# Nanobody variants against a DUF2249 domain-containing protein

The target was a DUF2249 domain-containing protein from Pseudomonadota.

Target sequence: MHTPGSDPAGHRAAPGGAGKRWTEADGIHIDVRGLPAPEPLVAILELVGSIRDATPVIAHLDRDPTMLYPELAELGWSAEPIDGAPGEVRLRLAPAS

Starting nanobody, numbered sequentially rather than by an antibody scheme: QLQLVESGGGLVQPGGSLRLSCEASGFTISDFDSGWYRQAPGKQRELVAYIFPTGNAAYADSVKGRFTISRDNAKNTVYLQMNSLRPEDTAIYYCAKLGRSDDPAGKTYWGKGTPVTVSS

In silico complex, binder last:
């Protein structure tokens, strides 16, 4: 019997919980490379939406996430491209001042 | 009580169309991200289509141009219009609302699923 409001298949608890996360001195990192569209956007927005302080997010992506930027702006966040590994798009996400 | 109820699944021939509905109770669906996921036998659940509070939508590459997610805020309902259906679209389709807090309305909720079978 399925229970409403829970993961009926047991594979993922939340839609945006994908990706690898870790913390460094420059912020919370999330690596969404290798995830099929649109999962990278969803995972990044779930993380950003959960942050209550000004901690930046460092996002690691396969390509420029053009659809992400309006959704970040809706949440009051901005994005700045920063240097990444070859073949990587890396963004620093932070609350817009 | 908070819930999502899917409907509209069924058996359809390749090339056919179905419209799935997801009615929300106990919260306002347009305040949250929501989406359609699917899970075929033996496979991991995958995100198919997603709609943000802004009204913008995003799609898996496998369904772009064939599927359209939409929302009717007056009916508190999210839809998935599925056209040009293929056998590989066969799956149980789940509606989900992305949670952003621990509050009951802010938690992630899943529907119980509606099966779709595309077969000649």
């Amino acid at each position: 019997m399925h229970t409403p409001g829970s993961d009926p298949a047991g594979h993922r608890a939340a839609p945006g919980g994908a990706g690898k996360r870790w913390t460094e001195a420059d912020g919370i990192h999330i690596d969404v490379r290798g995830l099929p569209a649109p999962e990278p956007l969803v995972a990044i927005l779930e993380l950003v939406g959960s942050i209550r302080d000004a901690t930046p997010v460092i996002a690691h992506l396969d390509r420029d996430p053009t659809m992400l930027y309006p959704e970040l702006a809706e949440l009051g966040w901005s994005a700045e491209p920063i240097d990444g590994a070859p073949g990587e798009v890396r963004l620093r996400l932070a609350p817009a001042s | 009580q908070l819930q999502l109820v899917e409907s509209g699944g069924g058996l359809v021939q390749p090339g056919g169309s179905l419209r799935l509905s997801c009615e929300a109770s106990g919260f306002t669906i347009s305040d949250f991200d929501s989406g359609w996921y699917r899970q075929a036998p033996g496979k991991q659940r995958e995100l198919v289509a997603y709609i943000f509070p802004t009204g913008n939508a995003a799609y898996a590459d496998s369904v772009k141009g064939r599927f359209t997610i939409s929302r009717d805020n007056a009916k508190n309902t999210v839809y998935l219009q599925m056209n040009s259906l293929r056998p590989e679209d066969t799956a149980i389709y789940y509606c989900a609302k992305l949670g952003r807090s621990d509050d009951p309305a802010g938690k992630t909720y899943w529907g119980k699923g509606t099966p779709v079978t595309v077969s000649s």

All structures and outcomes described here were predicted by computation, and none was measured.

## CDR2 and CDR3 against the target's helices

Trial 1 combined L98R, S101D and P104S in CDR3. Leu98 had rested against target Glu46, Ser101 had grazed target Arg52, and Pro104 had made no lasting contact. Given these mutations, the binder was predicted to bind better, and it became the running best. The pose shifted, Arg98 formed a salt bridge with Glu46, and binder Phe52 reached target Leu41. Charge pairing plausibly helped, although L98R was not tested alone.

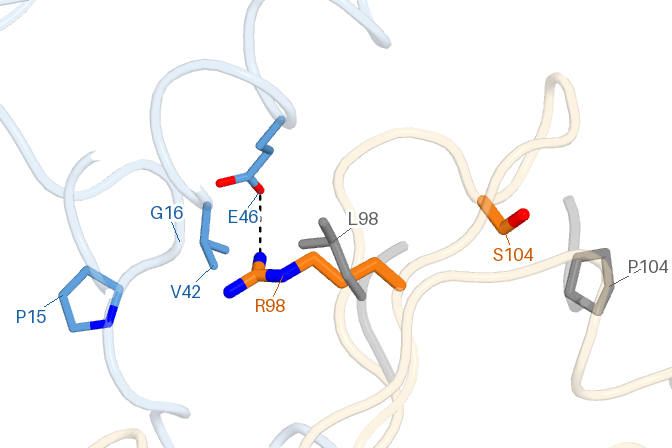
L98R and P104S with target Pro15, Gly16, Val42 and Glu46; old side chains are gray, new ones orange and target residues blue. These views use one predicted model apiece and draw its polar contacts as dashes; the text follows the consensus of the predictions, so the two can differ.

Trial 2 made F52Y, Y59F and G106A. Binder Phe52 had lain against target Leu41, Leu45 and Glu71, while Tyr59 had skimmed target Ala37 and Pro38, and Gly106 target Glu46. The changes greatly decreased predicted affinity. No reliable pose emerged, but an added hydroxyl may have been hard to accommodate beside the leucines.

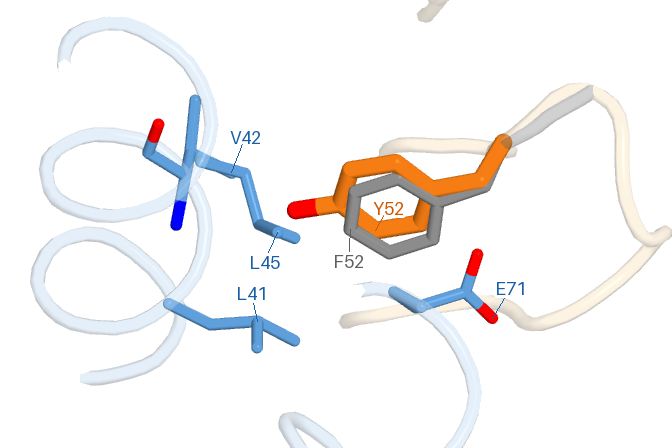
F52Y overlaid on the earlier pose, with target Leu41, Val42, Leu45 and Glu71.

Trial 3 replaced the same phenylalanine alone, with F52R. This was expected to weaken the complex severely, and the binder could not be placed with confidence. The target's leucines probably favored a nonpolar ring over a charged chain, even with Glu71 nearby.

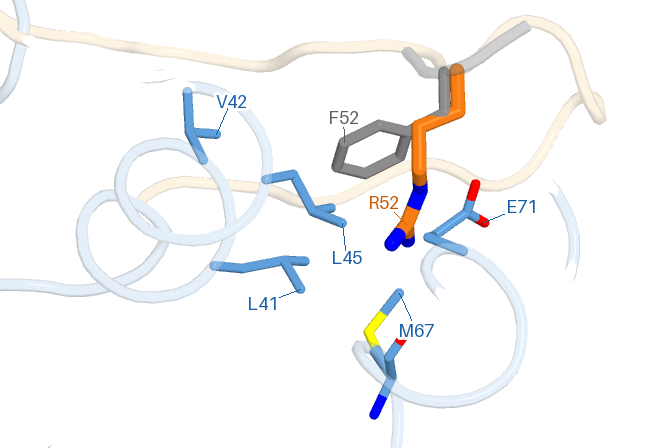
F52R overlaid on the earlier pose, with target Leu41, Leu45, Met67 and Glu71.

Trial 4 introduced Y50L, A57V and R98L. Binder Tyr50 had covered target Val42, Ala57 had brushed target Met67, and Arg98 had paired with target Glu46. Relative to the running best, the modelled interaction was far weaker. Leucine could not keep the salt bridge, but without a dependable pose that loss could not be weighed against the CDR2 changes.

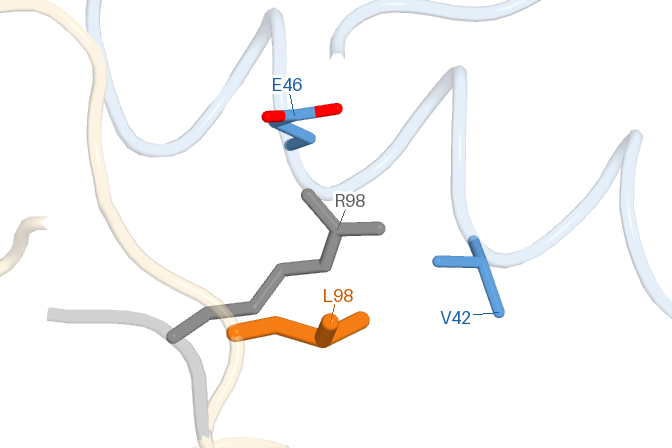
R98L overlaid on the earlier pose, with target Val42 and Glu46.

Trial 5 made Y50V, T54L and R100G. Besides Tyr50 on target Val42, this altered Thr54, which had hydrogen-bonded to target Glu71 and touched Glu74, and Arg100, which had grazed target Arg52 and Leu75. With these mutations, the binder was predicted to bind far worse. No convincing pose was found. Replacing a hydroxyl with a greasy side chain beside the glutamates was one possible cause.

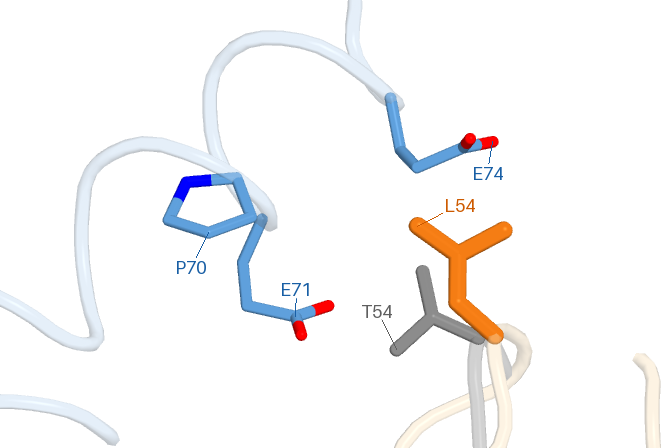
T54L overlaid on the earlier pose, with target Pro70, Glu71 and Glu74.

Trial 6 tested Y59L, at a tyrosine only lightly touching target Ala37 and Pro38. The change decreased predicted affinity. Leu59 still grazed Pro38 in a shifted pose, and so small a difference in contacts did not explain the result.

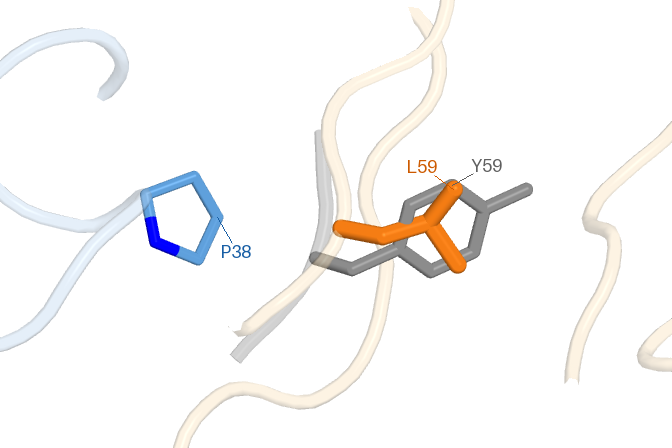
Y59L with target Pro38.

## The CDR2 turn and the CDR3 loop

Trial 7 made P53R in CDR2, where the proline had no stable contact with the target. This was expected to strengthen the complex greatly, and the variant became the running best. Arg53 lay against target Glu74 and formed a salt bridge with it. As the pose shifted, binder Arg100 gained a salt bridge to target Glu71, a hydrogen bond to its backbone, and contact with Leu75. One mutation thus seemed to bring both arginines onto an acidic stretch of helix.

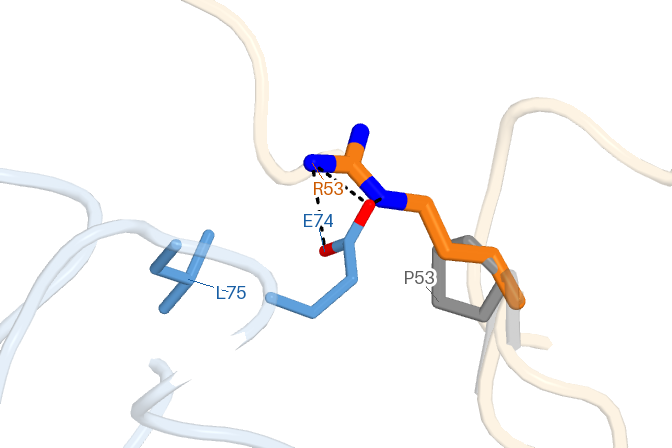
P53R with target Glu74 and Leu75.

Trial 8 combined R53P, D102S and T108R. Arg53 had paired with target Glu74 and Asp102 with target Arg52, while Thr108 had brushed target Ala14. Relative to the running best, the computed interaction was far weaker. Both salt bridges disappeared. Arg108 formed one with target Glu46, but binder Arg98 lost its own, so the new pairing probably offered little compensation.

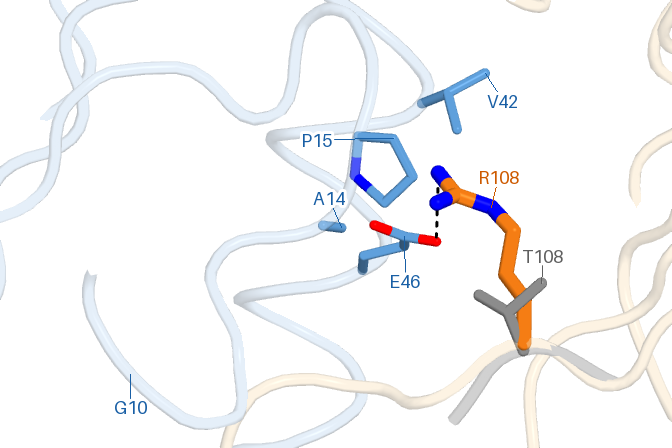
T108R with target Ala14, Pro15, Val42 and Glu46.

Trial 9 tested S104P, at a serine with no regular target partner. Given this mutation, the binder was predicted to bind about as well as before, and Ser104 was kept. Proline found no partner either, and although binder Arg53 lost some packing against target Glu74, position 104 appeared to matter little.

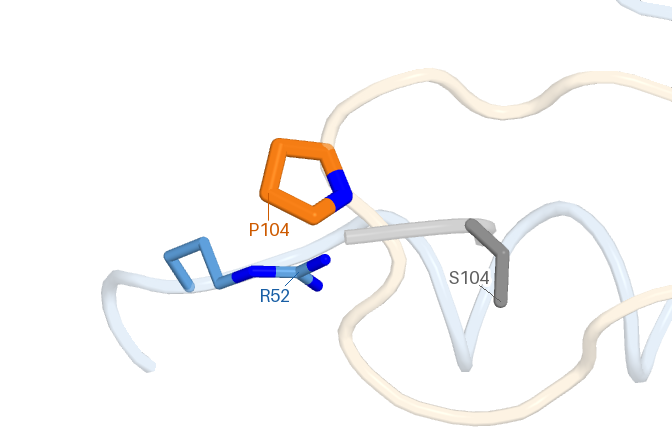
S104P with target Arg52, the old binder overlaid on the new pose.

## The surface from target Pro38 to Arg52

Trial 10 introduced Y50I, R98N and D102Y. Binder Tyr50 and Arg98 had both leaned on target Val42, with Arg98 also bridging to Glu46. Asp102 had held target Arg52 through a salt bridge and a backbone hydrogen bond. Together the changes increased predicted affinity, and all were carried forward.

In the shifted pose, Ile50 contacted target Pro38 as well as Val42, whereas Asn98 only grazed Val42. Tyr102 lay over target Ser50 and Arg52 and made a main-chain hydrogen bond with Gly49. Better packing may have outweighed the lost salt bridges, though no single mutation could be credited.

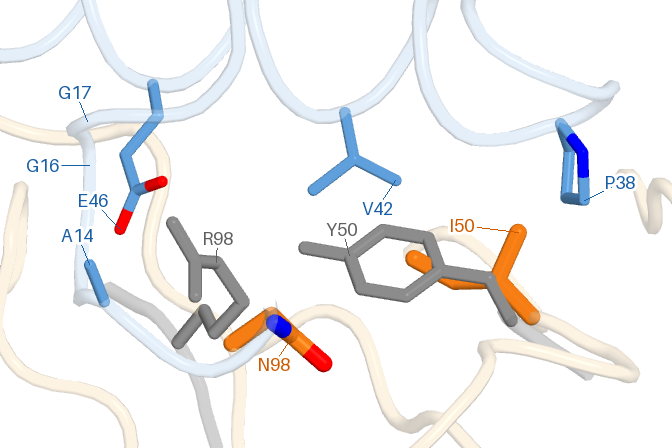
R98N and Y50I with target Ala14, Pro38, Val42 and Glu46.

Trial 11 made N98Y, Y102D and T108I. Asn98 had skimmed target Val42, Tyr102 had engaged target Gly49, Ser50 and Arg52, and Thr108 had brushed target Pro15 and Glu46. The set was expected to weaken the complex. Tyr98 settled against Val42 and Ile108 against target Ala14, but Asp102 scarcely reached Arg52, and binder Arg53 and Arg100 lost contacts. The new packing apparently did not repay those losses.

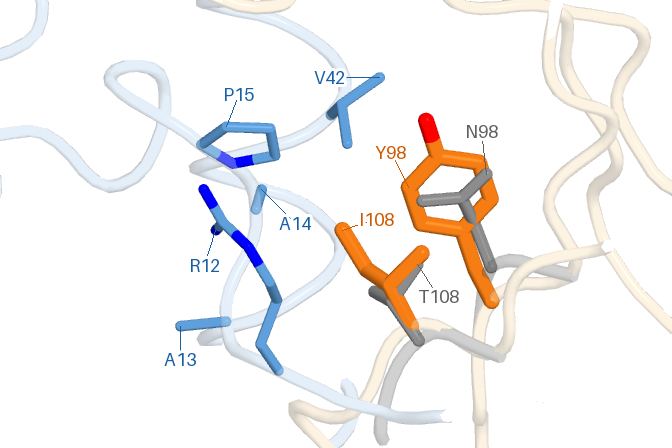
T108I and N98Y with target Ala14, Pro15 and Val42, the old binder overlaid on the new pose.

Trial 12 combined Y59R, D101E and G106S. Tyr59 had lightly touched target Ala37 and Pro38, and Asp101 target Gly49, while the Gly106 backbone had hydrogen-bonded to target Glu46. Relative to the running best, the modelled interaction was weaker. The light contacts persisted, but the hydrogen bond vanished and binder Ala105 left target Ser50. Glycine may have allowed a loop shape that serine disfavored, although the other mutations could have contributed.

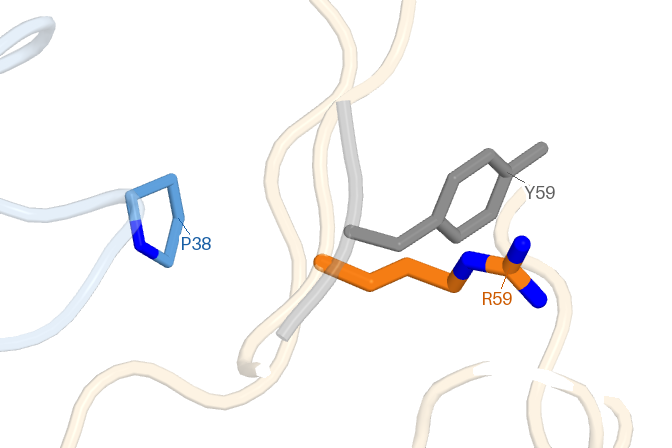
Y59R with target Pro38.

Trial 13 made R100F, Y102R and T108Y. Arg100 had bridged target Glu71 and Glu74 while lying against Leu45 and Leu75. Tyr102 had covered target Ser50 and Arg52, and Thr108 had made only glancing contacts. With these mutations, the binder was predicted to bind worse. Phe100 met target Val42, Leu45 and Glu46, and Tyr108 hydrogen-bonded to Glu46. However, the salt bridges from position 100 were gone and Arg102 sat near target Arg52, suggesting that poorer charge matching outweighed the new contacts.

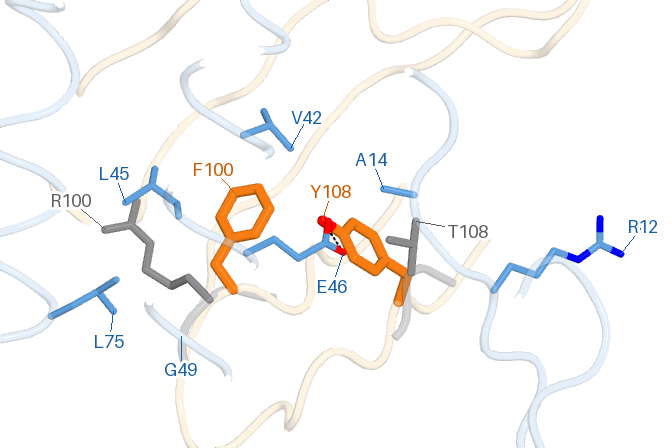
R100F and T108Y with target Ala14, Val42, Leu45, Glu46 and Leu75.

## The helix bearing target Glu71 and Glu74

Trial 14 tested N56D, at a CDR2 asparagine that had hydrogen-bonded to target Glu71. The change sharply decreased predicted affinity. Asp56 placed a negative charge beside Glu71, and binder Arg100 lost its packing there as the pose moved. Because asparagine and aspartate are nearly the same size, repulsion and the loss of a hydrogen-bond donor were the likely causes.

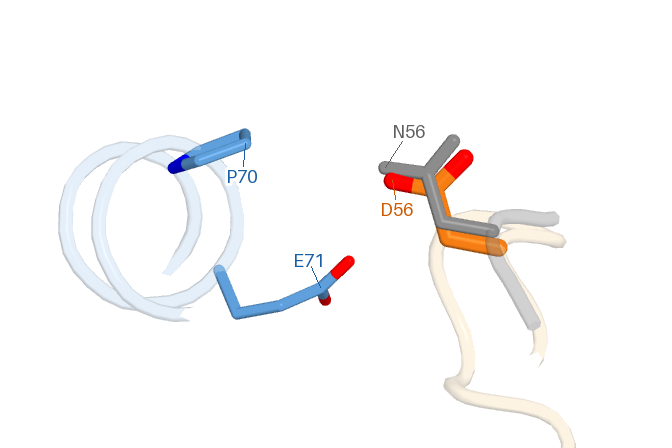
N56D with target Pro70 and Glu71.

Trial 15 introduced R53P, G99V and D101P. Arg53 had paired with target Glu74, Gly99 had lacked a stable contact, and Asp101 had grazed target Gly49. These mutations were expected to weaken the complex greatly. Pro53 no longer engaged the target, and binder Leu47, Thr54 and Ala58 lost packing in a shifted pose, although binder Asp61 gained a salt bridge with target Arg63. Losing Arg53 probably accounted for much of the decline, given trial 7.

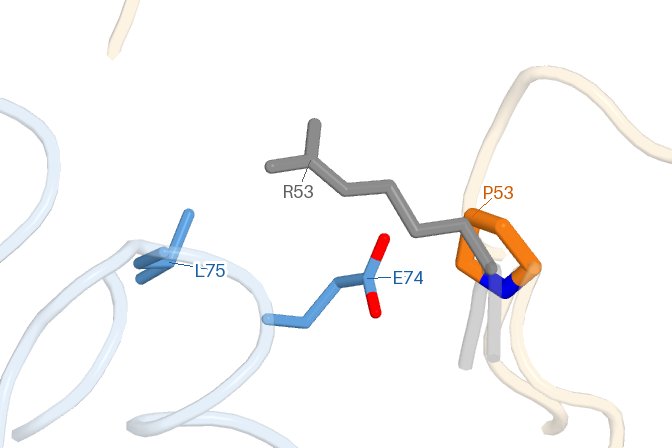
R53P with target Glu74 and Leu75.

Trial 16 changed the same partner of target Glu74 alone, with R53H. Relative to the running best, the predicted interaction was weaker. His53 still touched Glu74 but offered a hydrogen bond in place of the salt bridge. The shorter, mostly neutral side chain seemed only a partial substitute.

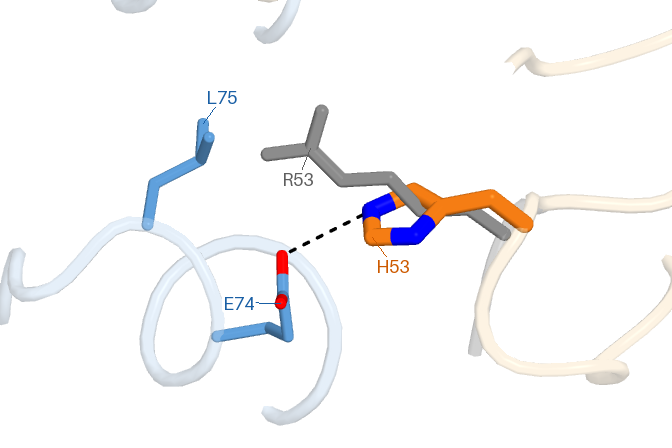
R53H with target Glu74 and Leu75.

Trial 17 combined T54I, Y59G and R100Y. Thr54 and Arg100 had both engaged target Glu71 and Glu74, while Tyr59 had skimmed target Ala37 and Pro38. Given these mutations, the binder was predicted to bind far worse. No trustworthy pose remained to inspect, but removing a hydroxyl and a positive charge plausibly left the glutamates short of partners.

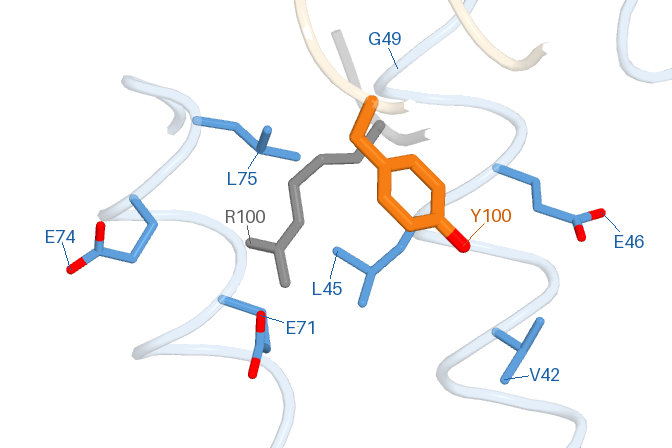
R100Y with target Leu45, Glu71, Glu74 and Leu75.

Trial 18 made A58S, R100K and D101Q. Ala58 had nestled against target Pro38 and Met67, Arg100 had spanned target Leu45, Glu71, Glu74 and Leu75, and Asp101 had brushed target Gly49. The changes greatly decreased predicted affinity. Ser58 retained only Met67, Lys100 and Gln101 made no lasting contact, and binder Tyr102 lost its hold. Positive charge alone may not have replaced arginine's broad, hydrogen-bonding guanidinium group, though R100K was not isolated.

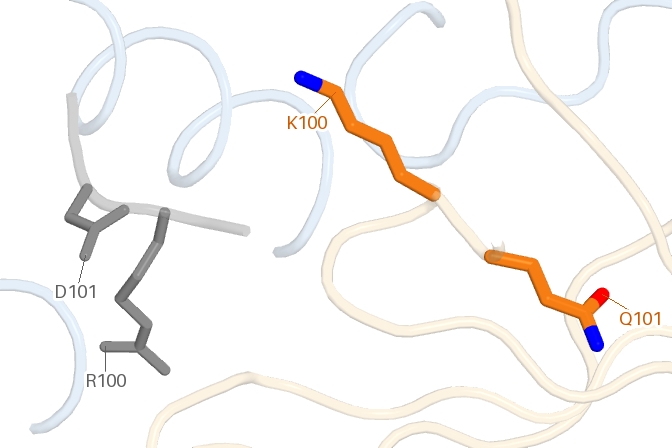
R100K and D101Q, the old binder overlaid on the new pose.

## The interface as a whole

The best design overall came from trial 10 and was predicted to bind far better than the start. It carried Y50I, P53R, L98N, S101D, D102Y and P104S.

Final sequence: QLQLVESGGGLVQPGGSLRLSCEASGFTISDFDSGWYRQAPGKQRELVAIIFRTGNAAYADSVKGRFTISRDNAKNTVYLQMNSLRPEDTAIYYCAKNGRDYDSAGKTYWGKGTPVTVSS

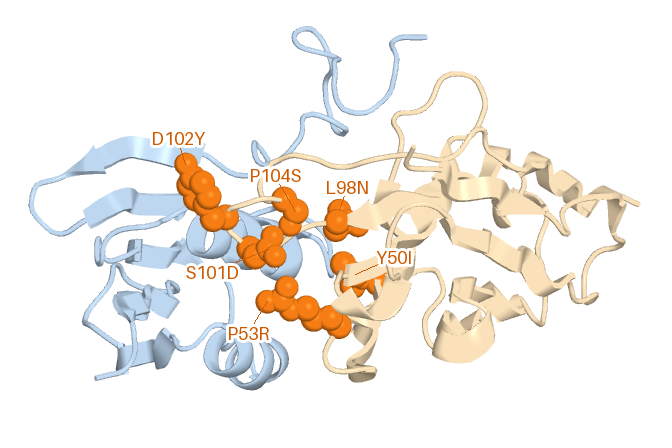
The final complex, with the target pale blue, the binder pale orange and side chains that differ from the start as orange spheres.

The predictions favored nonpolar binder residues over the target's hydrophobic surface: Phe52 against Leu41 and Leu45, Ile50 against Pro38 and Val42, Ala58 against Pro38 and Met67, and framework Leu47 beside Pro38. Facing target Glu71 and Glu74, they favored arginines at binder positions 53 and 100 and neutral hydrogen-bond donors at 54 and 56. In CDR3, Tyr102 and Ala105 covered the area around target Gly49 and Ser50, while Gly106 bonded through its backbone to target Glu46.

Single mutations gave the clearest support for binder Phe52, Arg53, Asn56 and, despite its slight contacts, Tyr59. The other preferences rested on combined mutations or modelled contacts. The predictions argued against charge at binder position 52, an acid at 56, proline or histidine at 53, leucine at 59 and, less certainly, replacing Thr54 or Arg100 or placing a positive charge beside target Arg52.